# Side-chain choices for a nanobody against hydroxymyristoyl-ACP dehydratase

The target is a hydroxymyristoyl-ACP dehydratase from Desulfomicrobiaceae, possibly just one domain of it. The binding site spans helical surface, neighbouring loops and strands, and the start of the chain.

Target sequence: MDLTITAASPSQVTARLSFSAHDPWVREHFPGSPLLPGSLVLAAVLHLAEHLAAQTWTVRRLRCHAPVPPGSYRLCVTQQQGGVRGMLVDGQDTPLVSAELVP

Starting nanobody, 119 residues: QVQLQESGGGLVQAGGSLRLSCAASGSISGILAVGWYRQAPGKLRELVAAIYSRGATEYADSVKGRFTISRDNAKNTVYLQMNSLKAEDTAVYYCNALLLRSGRINPYWGQGTQVTVSS

Predicted starting complex, target first:
Amino acid sequence: MDLTITAASPSQVTARLSFSAHDPWVREHFPGSPLLPGSLVLAAVLHLAEHLAAQTWTVRRLRCHAPVPPGSYRLCVTQQQGGVRGMLVDGQDTPLVSAELVP
Amino acid sequence: QVQLQESGGGLVQAGGSLRLSCAASGSISGILAVGWYRQAPGKLRELVAAIYSRGATEYADSVKGRFTISRDNAKNTVYLQMNSLKAEDTAVYYCNALLLRSGRINPYWGQGTQVTVSS
Repeated sequence: MDLTITAASPSQVTARLSFSAHDPWVREHFPGSPLLPGSLVLAAVLHLAEHLAAQTWTVRRLRCHAPVPPGSYRLCVTQQQGGVRGMLVDGQDTPLVSAELVP
Repeated sequence: QVQLQESGGGLVQAGGSLRLSCAASGSISGILAVGWYRQAPGKLRELVAAIYSRGATEYADSVKGRFTISRDNAKNTVYLQMNSLKAEDTAVYYCNALLLRSGRINPYWGQGTQVTVSS
């Protein structure tokens, strides 16, 4: 899975997240179900959150709103009151996965 | 780049405990997460618990309060303490590591260890 930071500010980091049906960990992780695991999105959110603040995060919530098939997506990690929010969206800005992190 | 060696599985009675170990060979540099997944026959592999590079943890709802993931950085080893085991916990447990290298996240899997909970 490719993760490329496309924009960064003091309060937000945005990355392109992409994978194919032939990506080894998609096939090895869920053979016969080529969907992006929520735990992998969370790992990406936590990595991007390090660009906003170098601290230990507690995962308050991880929501999978819709399946994430192979493709290209935008991951936005935003500093908000009391923590950080990660949002994985499609090309229509439809929320697919969200994560809430608190100190 | 990373080789994972699992241990600690076996047969245990319901209400009992096991501790799984996952020893990583190689550098911990670039590891985003180490976790435990499980797979029962005829089911998809599911996340049980994960620990992330800065110490954040995640648990499946079905194991919260019973299982604890921890890390010993000096030994490059991640542990899963499994308490109050139930028949429903019977599965093959796989260690997984996620590494970020040059803008790519790649998984590494252990061979799996069987956990069997008898009533």

Numbering runs sequentially along each chain, without an antibody scheme. All structures and outcomes here are computed predictions, and binding has not been measured. Each trial makes substitutions in the nanobody and is compared with the reference, the best design up to that point.

## Trial 1

What follows from changing tyrosine 52 to glutamine in CDR2?

The design ranks worse. Tyr52 lies against the target's Leu42, Ala43 and Leu46, whereas the variant cannot be placed reliably. A flexible amide probably covers this hydrophobic patch less well than a broad ring.

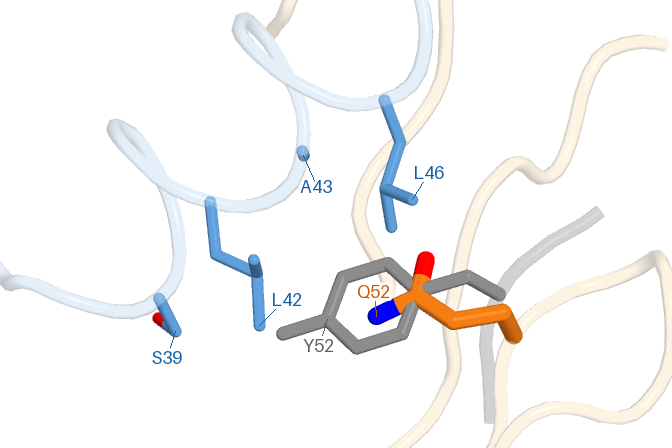
Tyrosine 52 to glutamine beside target Ser39, Leu42, Ala43 and Leu46, with the old side chain gray, the new one orange and target residues blue. These views use one predicted model apiece and draw its polar contacts as dashes; the text counts only contacts that most of the models share.

## Trial 2

What about tyrosine 52 to histidine, plus arginine 104 to proline and proline 107 to isoleucine in CDR3?

This combination ranks worse, with an uncertain binding geometry. In the reference, Arg104 grazes target Met1 and Asp2, and Pro107 rests on target Trp25. The smaller, more polar ring at 52 could be responsible, as could shifting a rigid proline within CDR3.

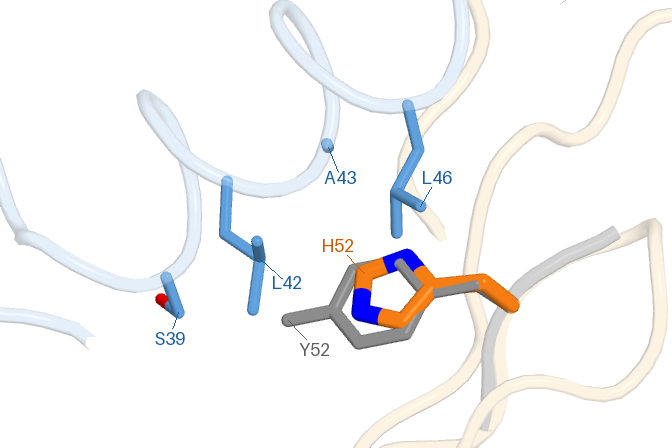
Tyrosine 52 to histidine, overlaid on the earlier design's pose, with target Ser39, Leu42, Ala43 and Leu46.

## Trial 3

How does arginine 54 to asparagine fare in CDR2?

It ranks worse, and the prediction settles on no dependable arrangement. Arg54 lies along target Glu50 while its backbone hydrogen-bonds to target Thr56. Asparagine keeps that backbone, so the loss of length or positive charge is the likelier cause.

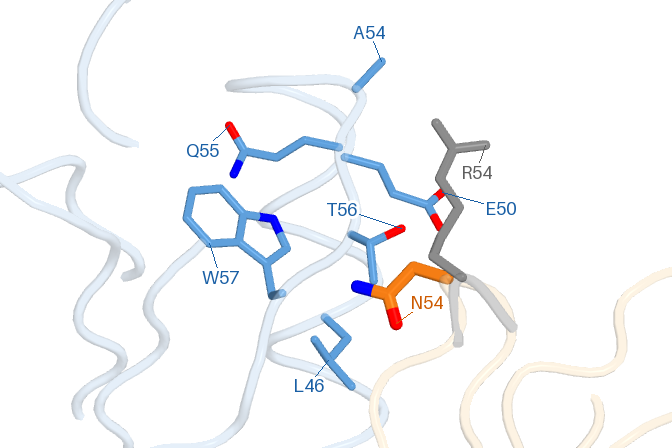
Arginine 54 to asparagine near target Glu50, Ala54, Gln55 and Thr56.

## Trial 4

What comes of valine 34 to methionine in CDR1, with leucine 98 to phenylalanine and glycine 103 to asparagine in CDR3?

Together they rank better, and this design becomes the reference. Leu98 met only target Leu40, while the larger Phe98 also reaches Ser39 and Ala43. Asn103 keeps glycine's backbone hydrogen bond with target Leu3 and adds a bond to Thr4. Neither residue at 34 makes steady target contact.

Elsewhere, the nanobody's Arg54 gains a salt bridge with target Glu50 and its Ile105 reaches target Leu40, though its Leu32 and Ala56 lose some contact. No single substitution can take the credit.

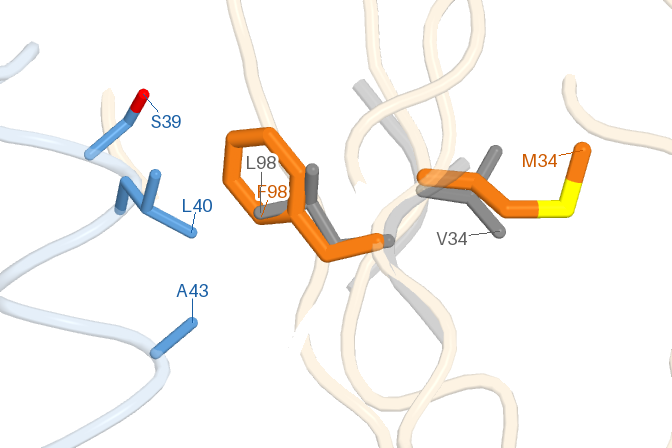
Leucine 98 to phenylalanine and valine 34 to methionine, with target Ser39, Leu40 and Ala43.

## Trial 5

Suppose CDR3 takes arginine 104 to serine, isoleucine 105 to glutamate and asparagine 106 to serine?

The result ranks far worse and has no trustworthy placement. In the reference, Arg104 forms a salt bridge with target Asp2, and Asn106 only brushes target Met1. Ile105 pairs its backbone with Met1 and nestles among target Met1, Leu40 and Ala44. Removing the bridge and putting an acid in that nonpolar setting are both plausible costs.

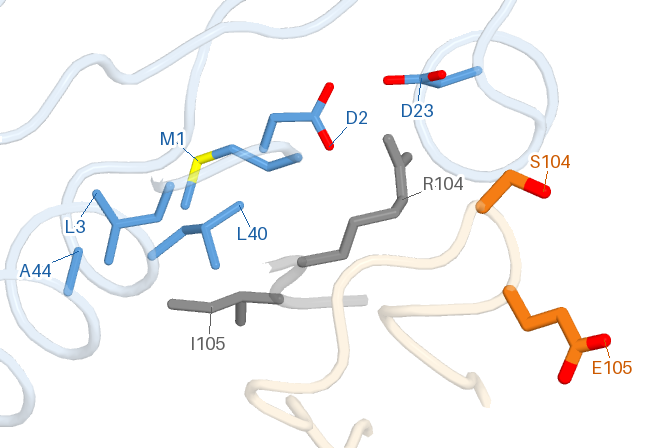
Isoleucine 105 to glutamate and arginine 104 to serine, overlaid on the earlier pose, with target Met1, Asp2, Leu40 and Ala44.

## Trial 6

What happens with leucine 32 to glutamine in CDR1, alongside arginine 54 to histidine and glutamate 58 to phenylalanine in CDR2?

The variant ranks far worse, and its position on the target is unresolved. It gives up Leu32, which leans on target His47, and Arg54, which pairs with target Glu50. Glu58 had only slight contact to lose. The first two substitutions are natural suspects, but their effects cannot be separated.

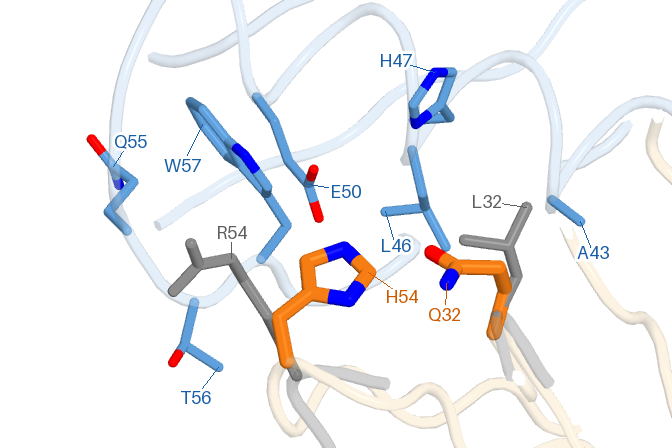
Arginine 54 to histidine and leucine 32 to glutamine, with target His47, Glu50 and Thr56.

## Trial 7

How does CDR3 respond to leucine 100 to phenylalanine and arginine 104 to isoleucine?

The pair ranks far worse, again without a reliable complex. Leu100 sits against target His47, where a rigid ring may fit poorly. Isoleucine also cannot replace the salt bridge from Arg104 to target Asp2, so either change could matter.

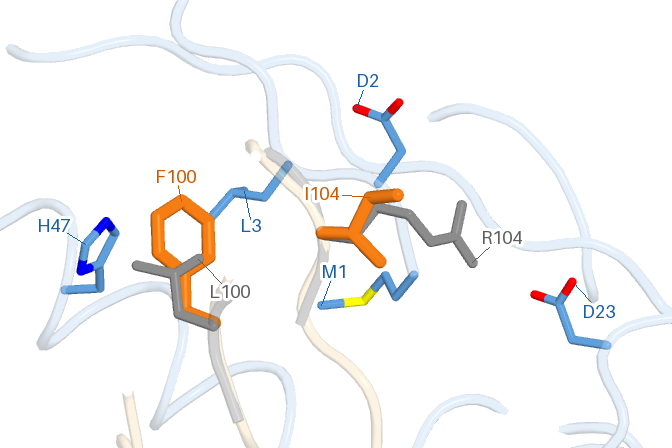
Arginine 104 to isoleucine and leucine 100 to phenylalanine, with target Met1, Asp2 and His47.

## Trial 8

What does leucine 32 to serine do?

Even alone, it ranks far worse and leaves the docking uncertain. Small, polar serine probably cannot cover target His47 as leucine does, although Leu32 may also help shape CDR1. This fits the glutamine result in trial 6.

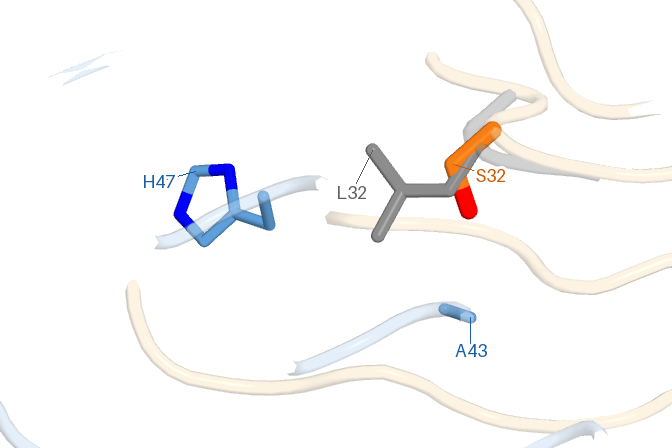
Leucine 32 to serine beside target Ala43 and His47.

## Trial 9

What is the effect of alanine 56 to threonine in CDR2?

This design ranks far better and is the new reference. Alanine only skims target Leu46, Trp57 and Val59. Threonine settles against Leu46 and Trp57 and hydrogen-bonds to the Trp57 backbone, while the nanobody's Arg54 gains contact with target Ala54 and Thr56. A methyl and a hydroxyl seem well matched to a spot offering both nonpolar surface and an exposed backbone.

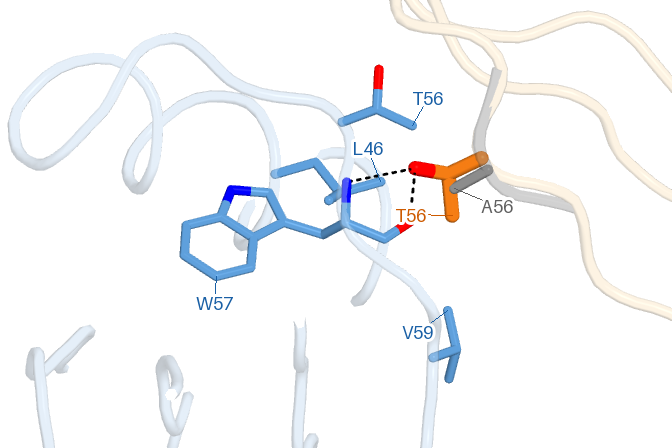
Alanine 56 to threonine, with target Leu46, Thr56, Trp57 and Val59.

## Trial 10

Where do glutamate 58 to leucine in CDR2 and asparagine 106 to aspartate in CDR3 lead?

They rank better, and both enter the reference. Glu58 hardly reached target Ser39, Leu42 and Leu62, but leucine fits snugly against them, as suits a mostly hydrophobic patch. Asp106 turns a glancing contact with target Met1 into a hydrogen bond to its backbone. Either or both may supply the gain.

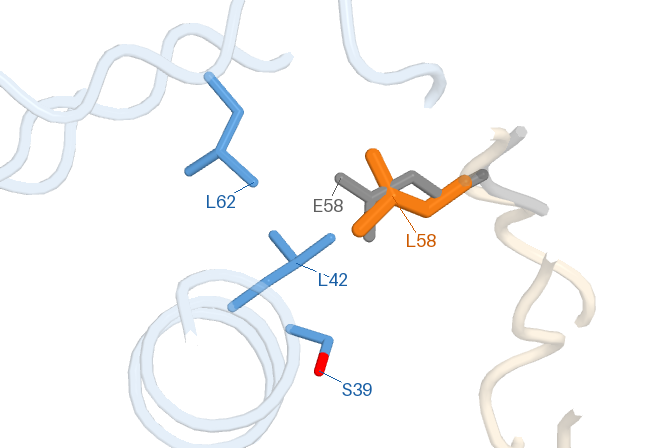
Glutamate 58 to leucine beside target Ser39, Leu42 and Leu62.

## Trial 11

How does isoleucine 105 to tyrosine compare?

It ranks far worse. Tyrosine keeps the backbone bond to target Met1 and still touches Met1 and Leu40, exchanging Ala44 for Leu3 and Ala43. However, the nanobody's Phe98 loses target Ser39 and Ala43, and its Arg104 loses Met1. The bulky ring appears to crowd its neighbours out of their contacts.

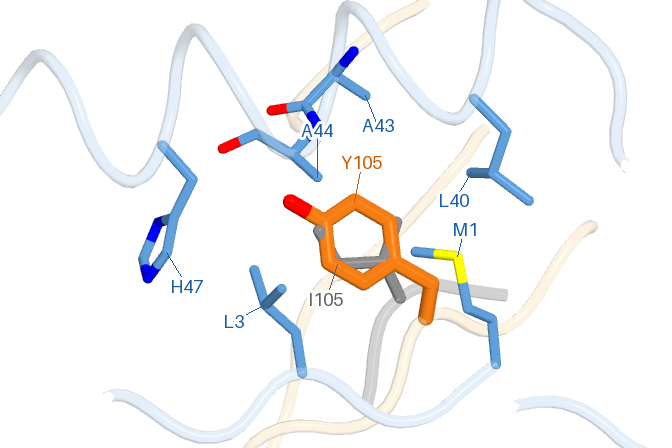
Isoleucine 105 to tyrosine among target Met1, Leu3, Leu40, Ala43 and Ala44.

## Trial 12

What if the nanobody changes threonine 56 to histidine?

The design ranks worse. Histidine touches target Val59 instead of Leu46 and Trp57, and the hydrogen bond to Trp57 disappears. The nanobody's Arg54 also loses close contact with target Glu50, Ala54 and Gln55, although framework Arg45 gains contact with target His29 and Phe30. The ring is probably too large for threonine's niche.

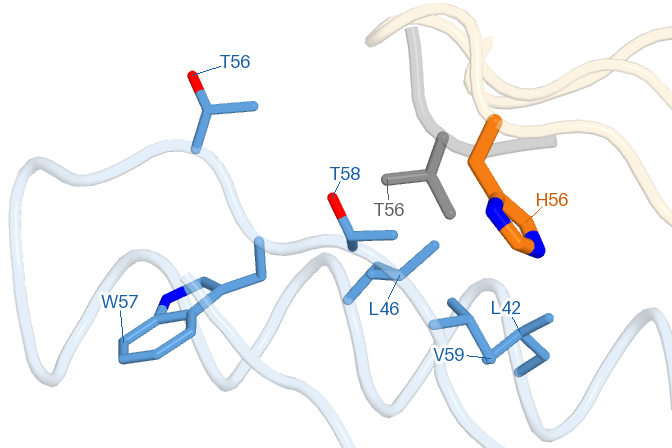
Threonine 56 to histidine, with target Leu46, Trp57 and Val59.

## Trial 13

What results from phenylalanine 98 to lysine?

It ranks about the same, so Phe98 stays. Lysine keeps contact with target Ser39 and Leu40 but loses Ala43, which the nanobody's Ile105 picks up. Its long hydrocarbon stem may stand in for the ring, suggesting that this position need not be aromatic.

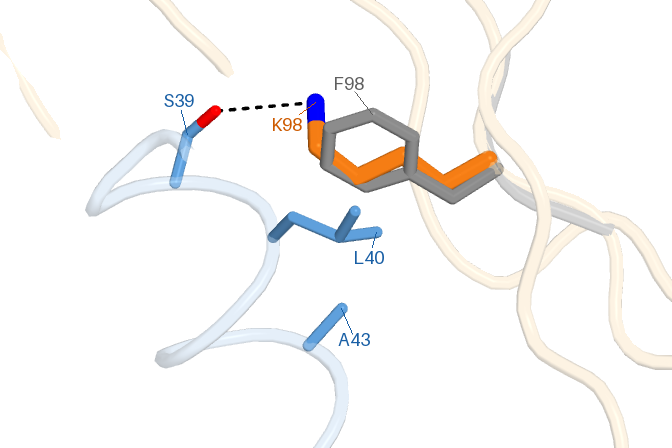
Phenylalanine 98 to lysine beside target Ser39, Leu40 and Ala43.

## Trial 14

And arginine 104 to lysine?

The ranking is essentially unchanged, and the reference keeps arginine. Arg104 touches target Met1 and forms salt bridges with Asp2 and Asp23, whereas lysine retains only the Asp2 interaction. A positive charge near Asp2 seems to be enough.

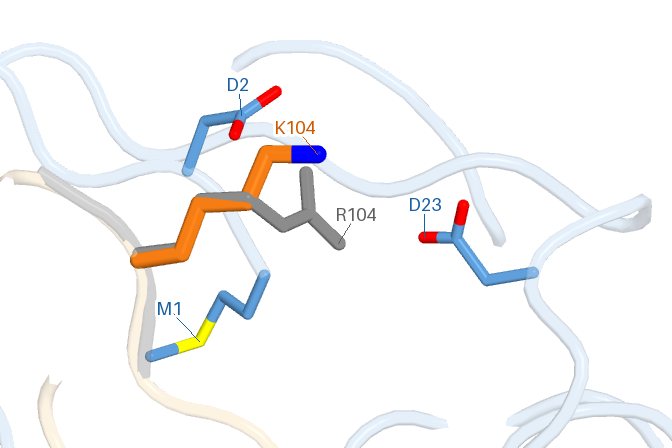
Arginine 104 to lysine, with target Met1, Asp2 and Asp23.

## Trial 15

How do threonine 57 to aspartate, leucine 58 to phenylalanine and arginine 104 to histidine work together?

The set ranks worse. Either residue at 57 only grazes target Val59. Phe58 keeps target Leu42 and Leu62 but trades Ser39 for Val59. Largely uncharged His104 still touches target Met1 and Asp2, yet forms no salt bridge. That loss is a plausible cause, though the other substitutions may contribute.

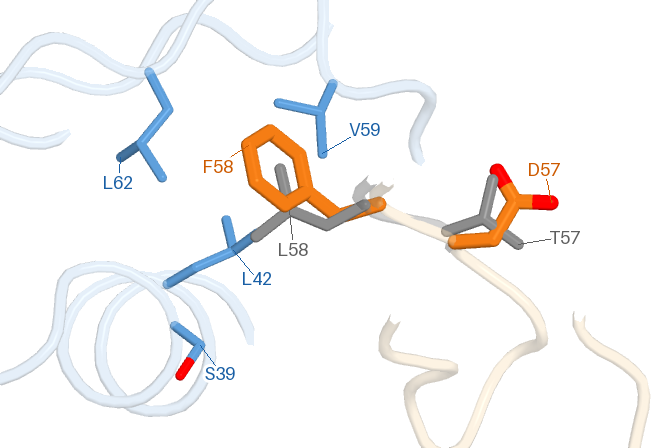
Leucine 58 to phenylalanine and threonine 57 to aspartate, with target Ser39, Leu42, Val59 and Leu62.

## Trial 16

What follows from threonine 56 to alanine and leucine 58 to glutamate?

Restoring these starting residues ranks far worse. Ala56 loses target Leu46 and the hydrogen bond to Trp57, while Glu58 holds on to target Leu42 alone. The nanobody's Asp106 is still present, but does not make up for the thinner CDR2 contact.

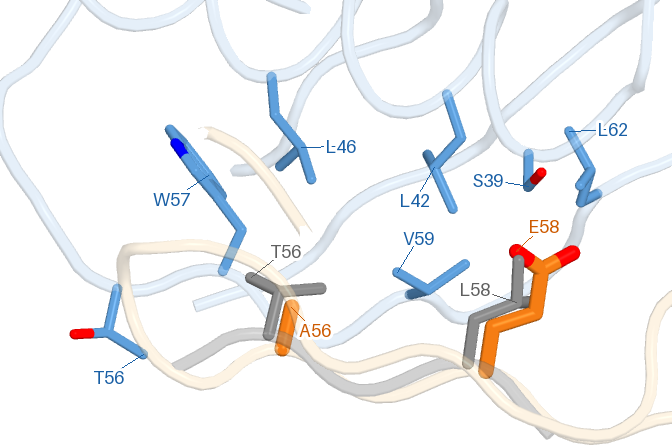
Leucine 58 to glutamate and threonine 56 to alanine, with target Ser39, Leu42, Leu46, Trp57 and Leu62.

## The resulting design

The best design overall comes from trial 10. It carries Met34, Thr56, Leu58, Phe98, Asn103 and Asp106, ranks far better than the start, and has a confidently predicted interface.

Final sequence: QVQLQESGGGLVQAGGSLRLSCAASGSISGILAMGWYRQAPGKLRELVAAIYSRGTTLYADSVKGRFTISRDNAKNTVYLQMNSLKAEDTAVYYCNAFLLRSNRIDPYWGQGTQVTVSS

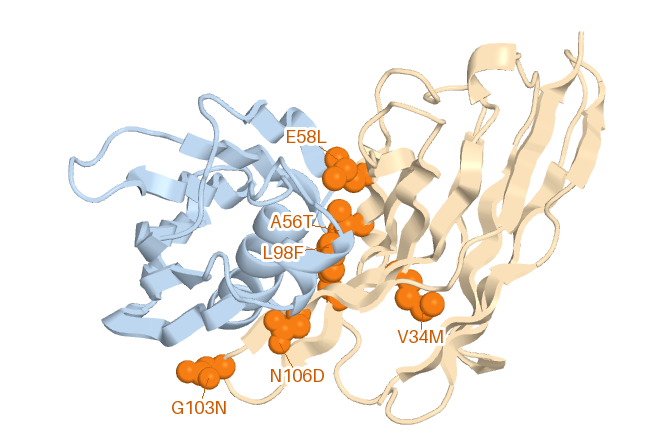
The whole final complex, target pale blue and nanobody pale orange, with side chains that differ from the start as orange spheres.

## What this target wants

Over the target's helical face, the predictions favor well-fitted nonpolar cover: Tyr52 on target Leu42, Ala43 and Leu46, and Ile105 among target Met1, Leu40 and Ala44. They also favor leucine at nanobody position 32 and, less certainly, at 58 and 100. Position 98 accepts phenylalanine or lysine. Framework Tyr37, Arg45, Leu47 and Trp109 contact target Ser39, His29 or Phe30, but were never varied.

Around the edges, the predictions favor specific polar partners. Nanobody Thr56, the clearest single gain, bonds to the target's Trp57 backbone. Arg54 meets target Glu50, and arginine or lysine at 104 meets target Asp2. Residues 103 and 105 pair backbones with the target's first strand, supported by bonds from Asn103 and Asp106.

The predictions discourage small or polar replacements for the nanobody's Leu32 and Tyr52, shortening Arg54, and rings at 56 or 105. Dropping the positive charge at 104 also looks unfavorable, though it was only tried alongside other substitutions.